# Exploring a nanobody interface with a DUF2007 protein

The target was a DUF2007 domain-containing protein from Alphaproteobacteria.

Target sequence: MLTIIATTNPVTLSFAEAVLKSEGIESFIMDQHQSLVDGSIGIIPRRICVLNEDYEEAVAALEAAELGHEIYRD

Starting nanobody, numbered sequentially along the chain: QVQLQESGGGLVQAGGSLRLSCATSTHISSLYYVAWFRQAPGKEREFVAVLSIKRDRTDYANSVKNRFTISRDNAKNTVYLQMNSLKPEDTAVYYCAAATGYYSLAYPGGLANWGQGTQVTVSS

Predicted complex (target, then binder):
């Protein structure tokens, strides 16, 4: 699986997921979890992942939805 | 550039229904997506529903699934949001937005085509 979106913005996350679902592209929401001590306050990015074979179609859908700037790099 | 105008908002009692309209200045078939968002006072804008124009498929936020239905009428250049079983927590300004796929330096970072919004108020 490949990460296509990594964001802390819940509106971006929900809209991107909905775009992929509306195209029939399976997506998976994953939290980036590291061992956190109680009292460590931070916003943990959530990730949308797609299958390797769907990645290019998913990129095209997100670009058509004007979310190209949100696509994960690196 | 696409101009969008929402209408159909108003005051309704809990359990009631409203249908919002989003009139577009261009043929709907030239768009990639039309989506509804909402923003309650003091809160961030949240996603509500999306219609993929090319696929004729929809998706919804979990909070509205099975209560709201997005649809279109190509002849009228209008997208609808049918809202049933309304709750006080549905009270918000509702915005429609359209994705054309065109990159625009004037609108980096988001959908470039938004309506001005229509108020929906659900009383108990």

However plausible they seem, the structures and binding effects described here are computed predictions, not measurements.

## The CDR1 and CDR2 contacts

The first step paired Y33D with R57H. In the starting binder, Y33 of CDR1 lay against target V19, E23, A64 and A65 and hydrogen-bonded to E23, while R57 of CDR2 rested on target S22. Under these substitutions, the interface was predicted to become far weaker. No reliable binding arrangement emerged. Aspartate may have sacrificed packing and repelled target E23, but the two changes were not tested separately.

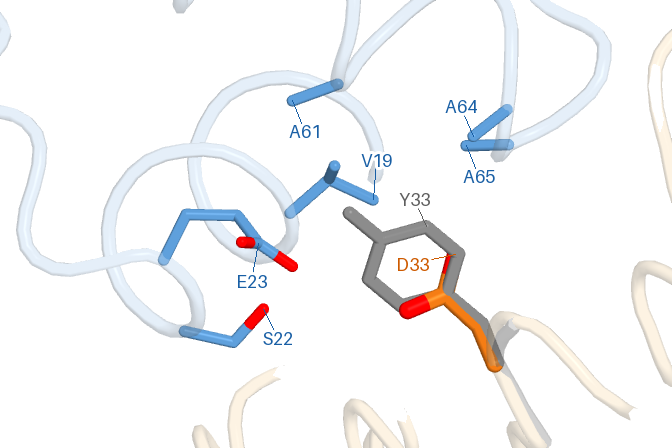
Y33D overlaid on the earlier pose near target V19, E23, A64 and A65, with the old side chain gray, the new one orange and target residues blue. In every panel, a dashed line is a polar contact in that particular model; the discussion ignores those that don't recur across predictions.

The next step, again from the starting design, combined Y33N with R55K. Besides replacing the same tyrosine, it changed an arginine that formed salt bridges with target E23 and E57. Against the current lead, this pair was at a large disadvantage in predicted binding. The nanobody could not be placed with confidence. Lysine kept the positive charge, which made the missing ring a plausible cause, although lysine's shorter reach could also have mattered.

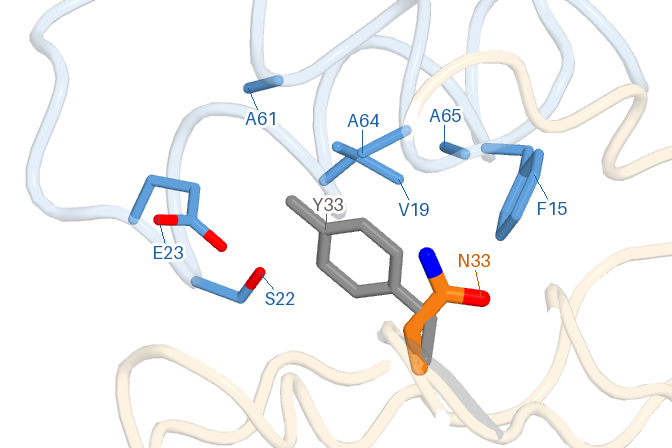
Y33N overlaid on the earlier pose, near target V19, E23, A64 and A65.

## Side chains facing the target helices

A99S added a hydroxyl to a CDR3 alanine that touched target A65 and E66. Predicted affinity was essentially flat, and the substitution was not kept. The binder shifted, its S99 found no stable partner, and its T100 lost a hydrogen bond to target E66. These contacts did not explain why the outcome changed so little.

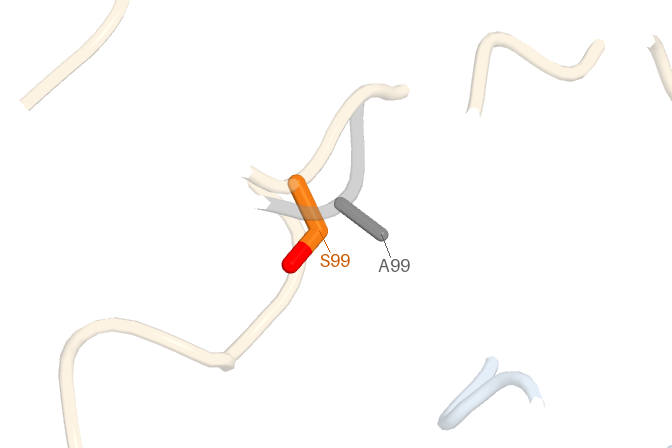
A99S with the old binder overlaid on the new pose and no target residue near enough to draw.

S52R replaced a CDR2 serine that sat against target S22 and hydrogen-bonded to target E23. Modelling suggested that it greatly hindered recognition of the target. There was no dependable structure to inspect. Arginine might seem a natural partner for glutamate, but it was probably too long for a site where serine already reached.

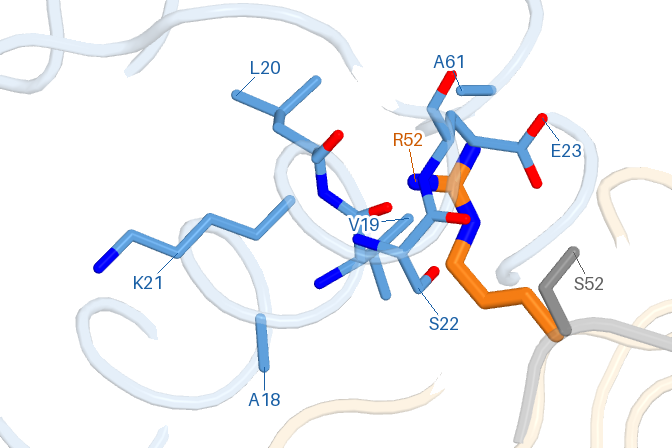
S52R overlaid on the earlier pose, near target V19, S22 and E23.

A35I enlarged a binder alanine that only grazed target F15. In this variant, predicted recognition was poorer. Its position on the target was uncertain, but the branched isoleucine may have crowded F15, which already had binder F37, F47, V50 and L111 around it.

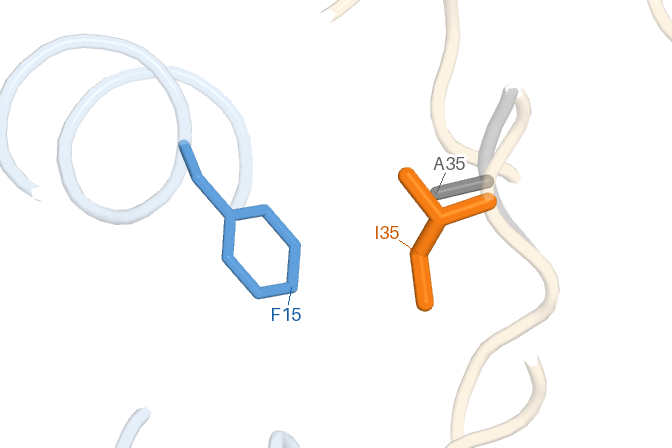
A35I beside target F15.

Y33K put a flexible, positively charged side chain in place of the ring that spanned target V19, E23, A64 and A65. Under Y33K, the interface was expected to become far weaker. No convincing complex formed. Any attraction to target E23 apparently could not make up for the loss of a broad, rigid packing surface.

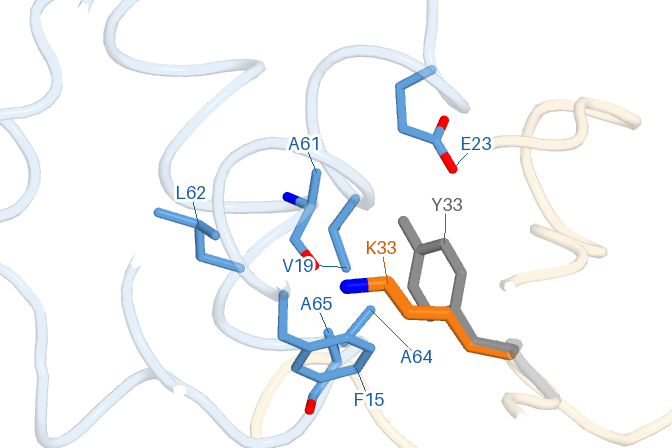
Y33K overlaid on the earlier pose, near target V19, E23, A64 and A65.

L111G removed the CDR3 side chain that lay against target F15 and E66. In predicted binding, the advantage went to the current lead by a wide margin. The variant had no well-defined placement. Glycine probably left a hollow beside the target's phenylalanine and may also have loosened the loop.

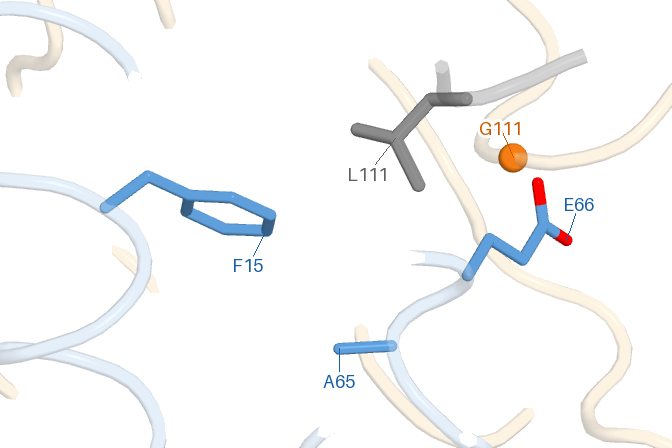
L111G overlaid on the earlier pose, near target F15, A65 and E66.

S52Q returned to the serine beside target S22 and E23, this time with an uncharged amide. Predicted affinity fell sharply. The new contacts could not be assigned reliably. Glutamine and arginine can both donate hydrogen bonds but differ in charge, so their shared result pointed to size as the likely problem.

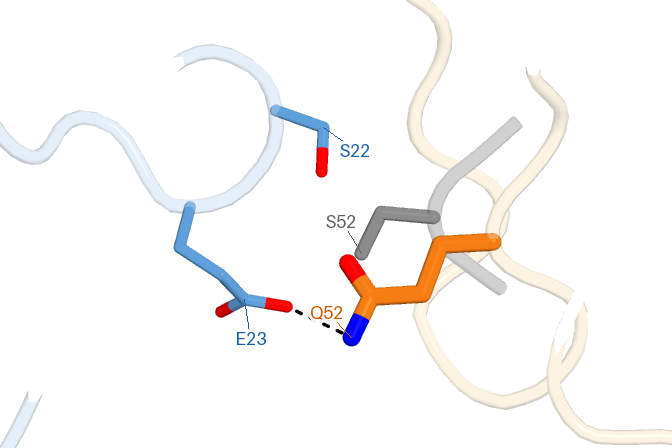
S52Q beside target S22 and E23.

## CDR3 and its surroundings

N113I placed a hydrophobic side chain at the end of CDR3, where asparagine had made only glancing contact with target E66. The model suggested that this hindered recognition, so the starting design remained the current lead. The bound geometry was unclear, and so slight an original contact did not explain the loss.

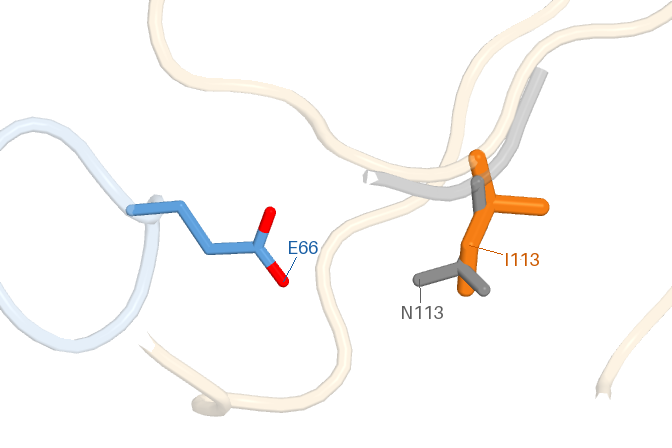
N113I beside target E66.

The following step combined Y102P and A106G, at two CDR3 positions that had no consistent contact with the target. In this variant, predicted recognition was better, and it became the current lead. Binder P102 now rested on target E63 and A64, G106 brushed target E66 and H69, and the unchanged S104 gained a hydrogen bond to target E66. Proline restricts a backbone while glycine permits unusual turns, so together they may have reshaped the loop toward the target. Neither could be credited alone.

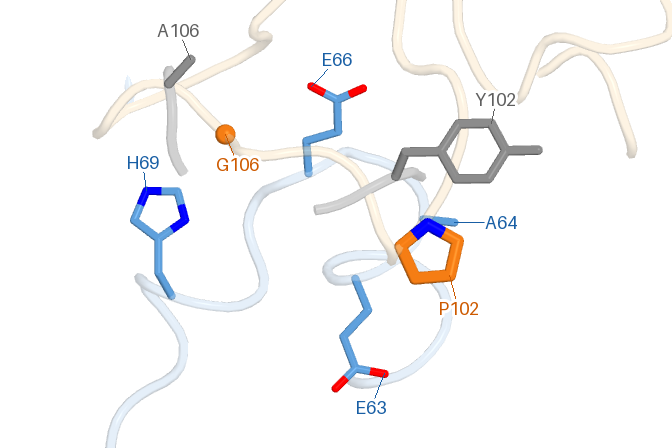
Y102P and A106G near target E63, A64, E66 and H69, with the old binder overlaid on the new pose.

On this new background, Y33L exchanged the tyrosine over target V19, E23, A64 and A65 for an aliphatic side chain. Under Y33L, the modelled interface became far weaker. No trustworthy arrangement was found. Hydrophobicity alone seemed insufficient here, perhaps because leucine lacks the reach and flat face of a ring.

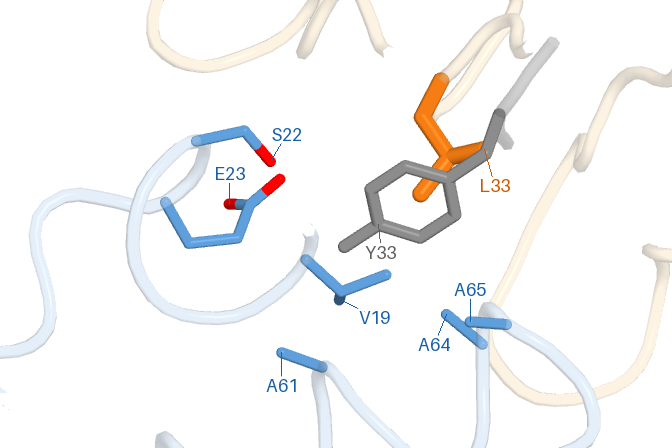
Y33L among target V19, E23, A64 and A65.

G106L added bulk at the newly introduced glycine, which lightly touched target E66 and H69. Compared with this variant, the current lead held a large advantage in predicted binding. The variant's placement was unresolved. Leucine may have collided with the target or prevented a turn that glycine allowed.

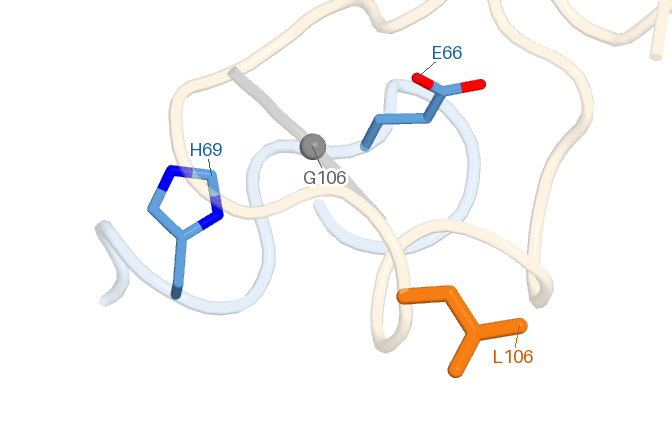
G106L overlaid on the earlier pose, near target E66 and H69.

A99S was then tried again, now alongside P102 and G106, with the alanine still lying against target A65 and E66. Predicted affinity rose, and the substitution joined the current lead. S99 kept that packing and added hydrogen bonds to target E66 and the backbone of target A64, although binder S104 lost its bond to E66. The altered loop probably held the serine where its hydroxyl could find partners. A substitution that had been neutral in one background thus proved useful in another.

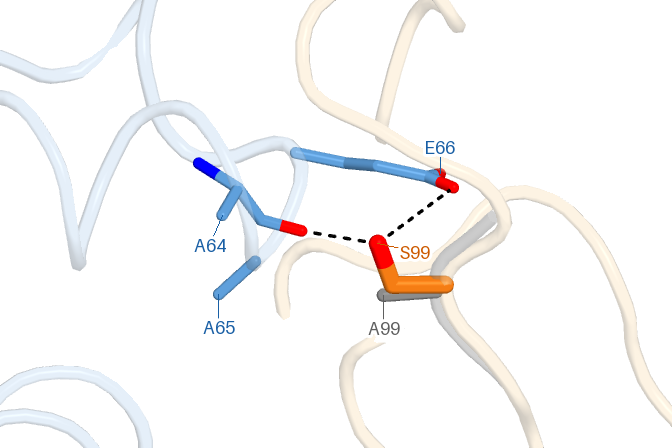
A99S beside target A64, A65 and E66.

## The patch around target S22 and E23

R57N shortened the CDR2 arginine that, in the current lead, touched target S22 and hydrogen-bonded to its backbone. Modelling suggested that it enhanced recognition, and it was carried forward. N57 preserved both interactions. Across the interface, binder S104 gained hydrogen bonds to target H69 and the E66 backbone, while S99 lost its bond to target E66 and P102 lost contact with target A64. Asparagine may have done the same job with less flexibility to give up, but the local contacts alone did not explain the gain.

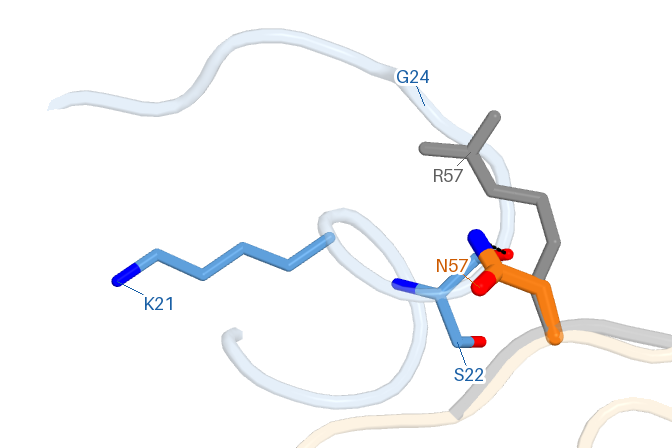
R57N beside target K21, S22 and G24.

Y32W and Y33W enlarged two neighboring CDR1 rings at once. Y32 had leaned on target A64, and Y33 on target V19, E23, A64 and A65. In the double variant, predicted recognition was much poorer. It yielded no credible bound structure. The larger rings may have overfilled the space, though either substitution could have been responsible.

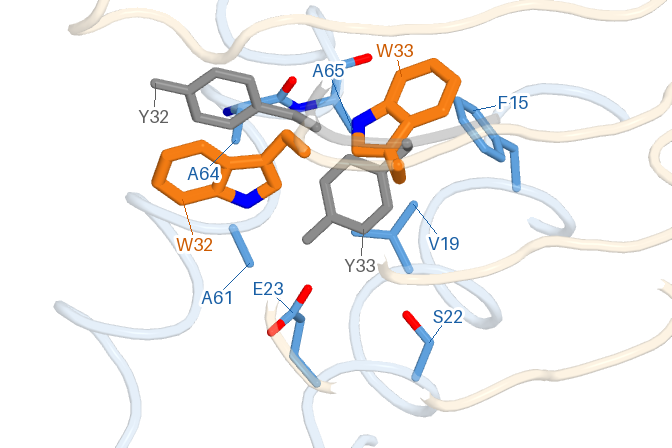
Y32W and Y33W near target V19, E23, A64 and A65.

Y33F removed only the hydroxyl through which the tyrosine bonded to target E23. Under Y33F, the interface was predicted to be neither appreciably stronger nor weaker, and the current lead kept tyrosine. F33 still covered target V19, E23, A64 and A65 without the hydrogen bond, and binder S104 lost its bond to the target E66 backbone. Together with the other replacements at position 33, this suggested that the six-membered ring mattered much more than its hydroxyl.

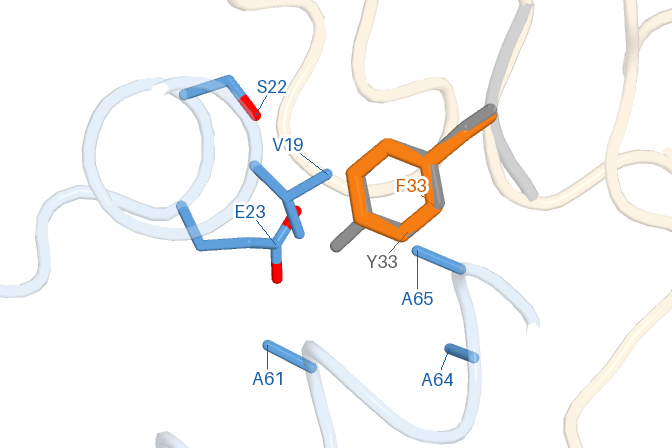
Y33F among target V19, E23, A64 and A65.

## The region around target F15 and E66

L111K introduced a charge where leucine nestled against target F15, A65 and E66. The comparison of predicted binding strongly favored the current lead. K111 made no lasting contact with the target. Binder A35 now touched target F15, but T100 lost its backbone hydrogen bond to target E66, and S104 lost its bonds to target E66 and H69. Burying a charge beside a phenylalanine was probably too costly, even with a glutamate nearby.

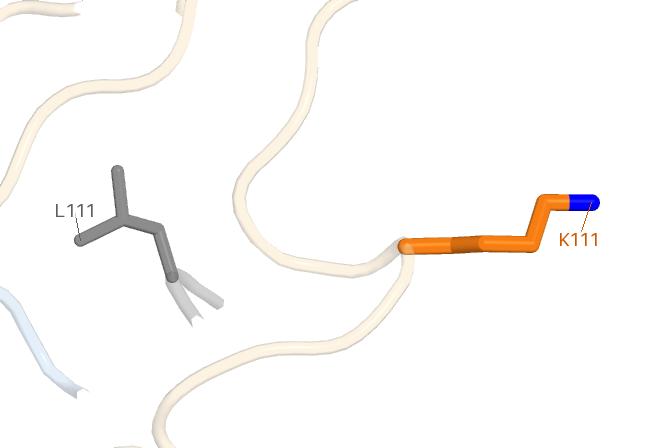
L111K with the old binder overlaid on the new pose and no target residue near enough to draw.

S99G and G101I came together in the next step. S99 had bonded to the target A64 backbone and touched A65 and E66, while G101 only skimmed target E63, A64 and E66. Predicted affinity dropped steeply, and the pair was discarded. The binding geometry was left uncertain. Losing the serine's contacts, crowding the loop with isoleucine, or both could have accounted for the result.

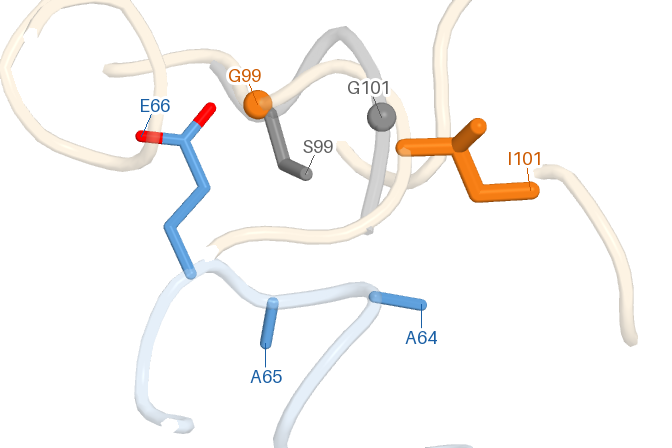
S99G and G101I overlaid on the earlier pose, near target A64, A65 and E66.

L111H put a polar ring in place of the leucine that contacted target F15, A65 and E66. The model suggested that it severely hindered recognition. H111 did not engage the target consistently, and binder S104 again lost its bonds to target E66 and H69. Along with the glycine and lysine results, this implied a need for nonpolar bulk, which may also have steadied the rest of CDR3.

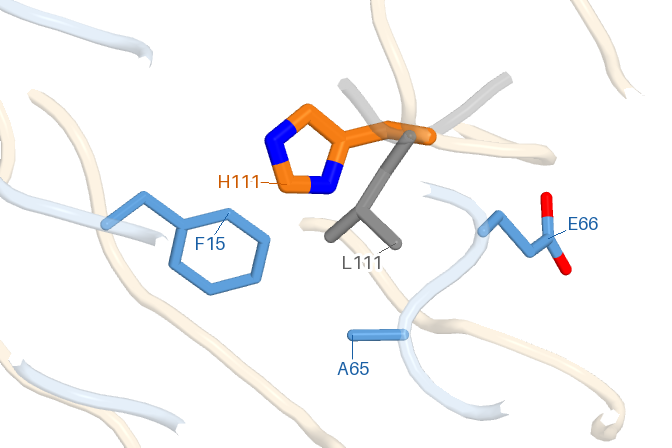
L111H near target F15, A65 and E66.

## The interface as a whole

The best design carried A99S, Y102P, A106G and R57N. Its predicted binding was far better than that of the starting nanobody, and its interface was modelled with confidence.

Final sequence: QVQLQESGGGLVQAGGSLRLSCATSTHISSLYYVAWFRQAPGKEREFVAVLSIKRDNTDYANSVKNRFTISRDNAKNTVYLQMNSLKPEDTAVYYCAASTGPYSLGYPGGLANWGQGTQVTVSS

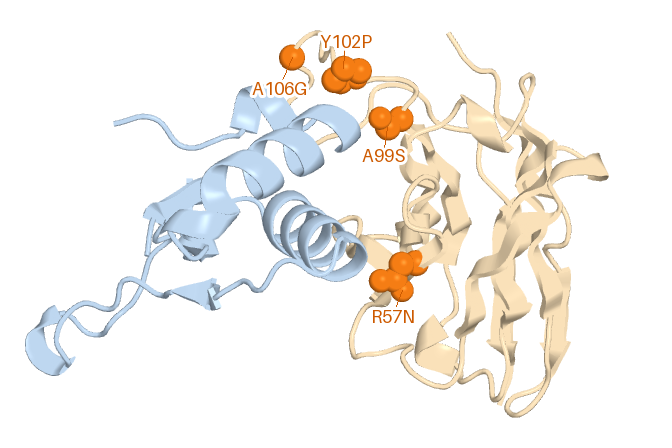
The whole final complex, with the target pale blue, the binder pale orange and the side chains that differ from the start shown as orange spheres.

The predictions favored two packing anchors on the binder: tyrosine or phenylalanine at 33, over target V19, E23, A64 and A65, and leucine at 111, against target F15, A65 and E66. Binder F37, F47 and V50 also surrounded target F15, although they were never varied.

Near target S22 and E23, the predictions favored compact polar residues, with serine at binder position 52 and asparagine at 57. Binder R55 supplied salt bridges to target E23 and E57, but was never changed alone. In CDR3, the preferred combination was P102 with G106, which appeared to let S99 bond to the target backbone. Binder T100, S104, Y107 and A112 completed a hydrogen-bond network around target E66 and H69.

The predictions argued against added bulk at binder positions 35, 52 and 106, nonaromatic residues at 33, paired tryptophans at 32 and 33, glycine or polar residues at 111, isoleucine at 113, and S99G combined with G101I. Placing a positive charge near a target glutamate did not help at 33, 52 or 111, where a close fit appeared to matter more.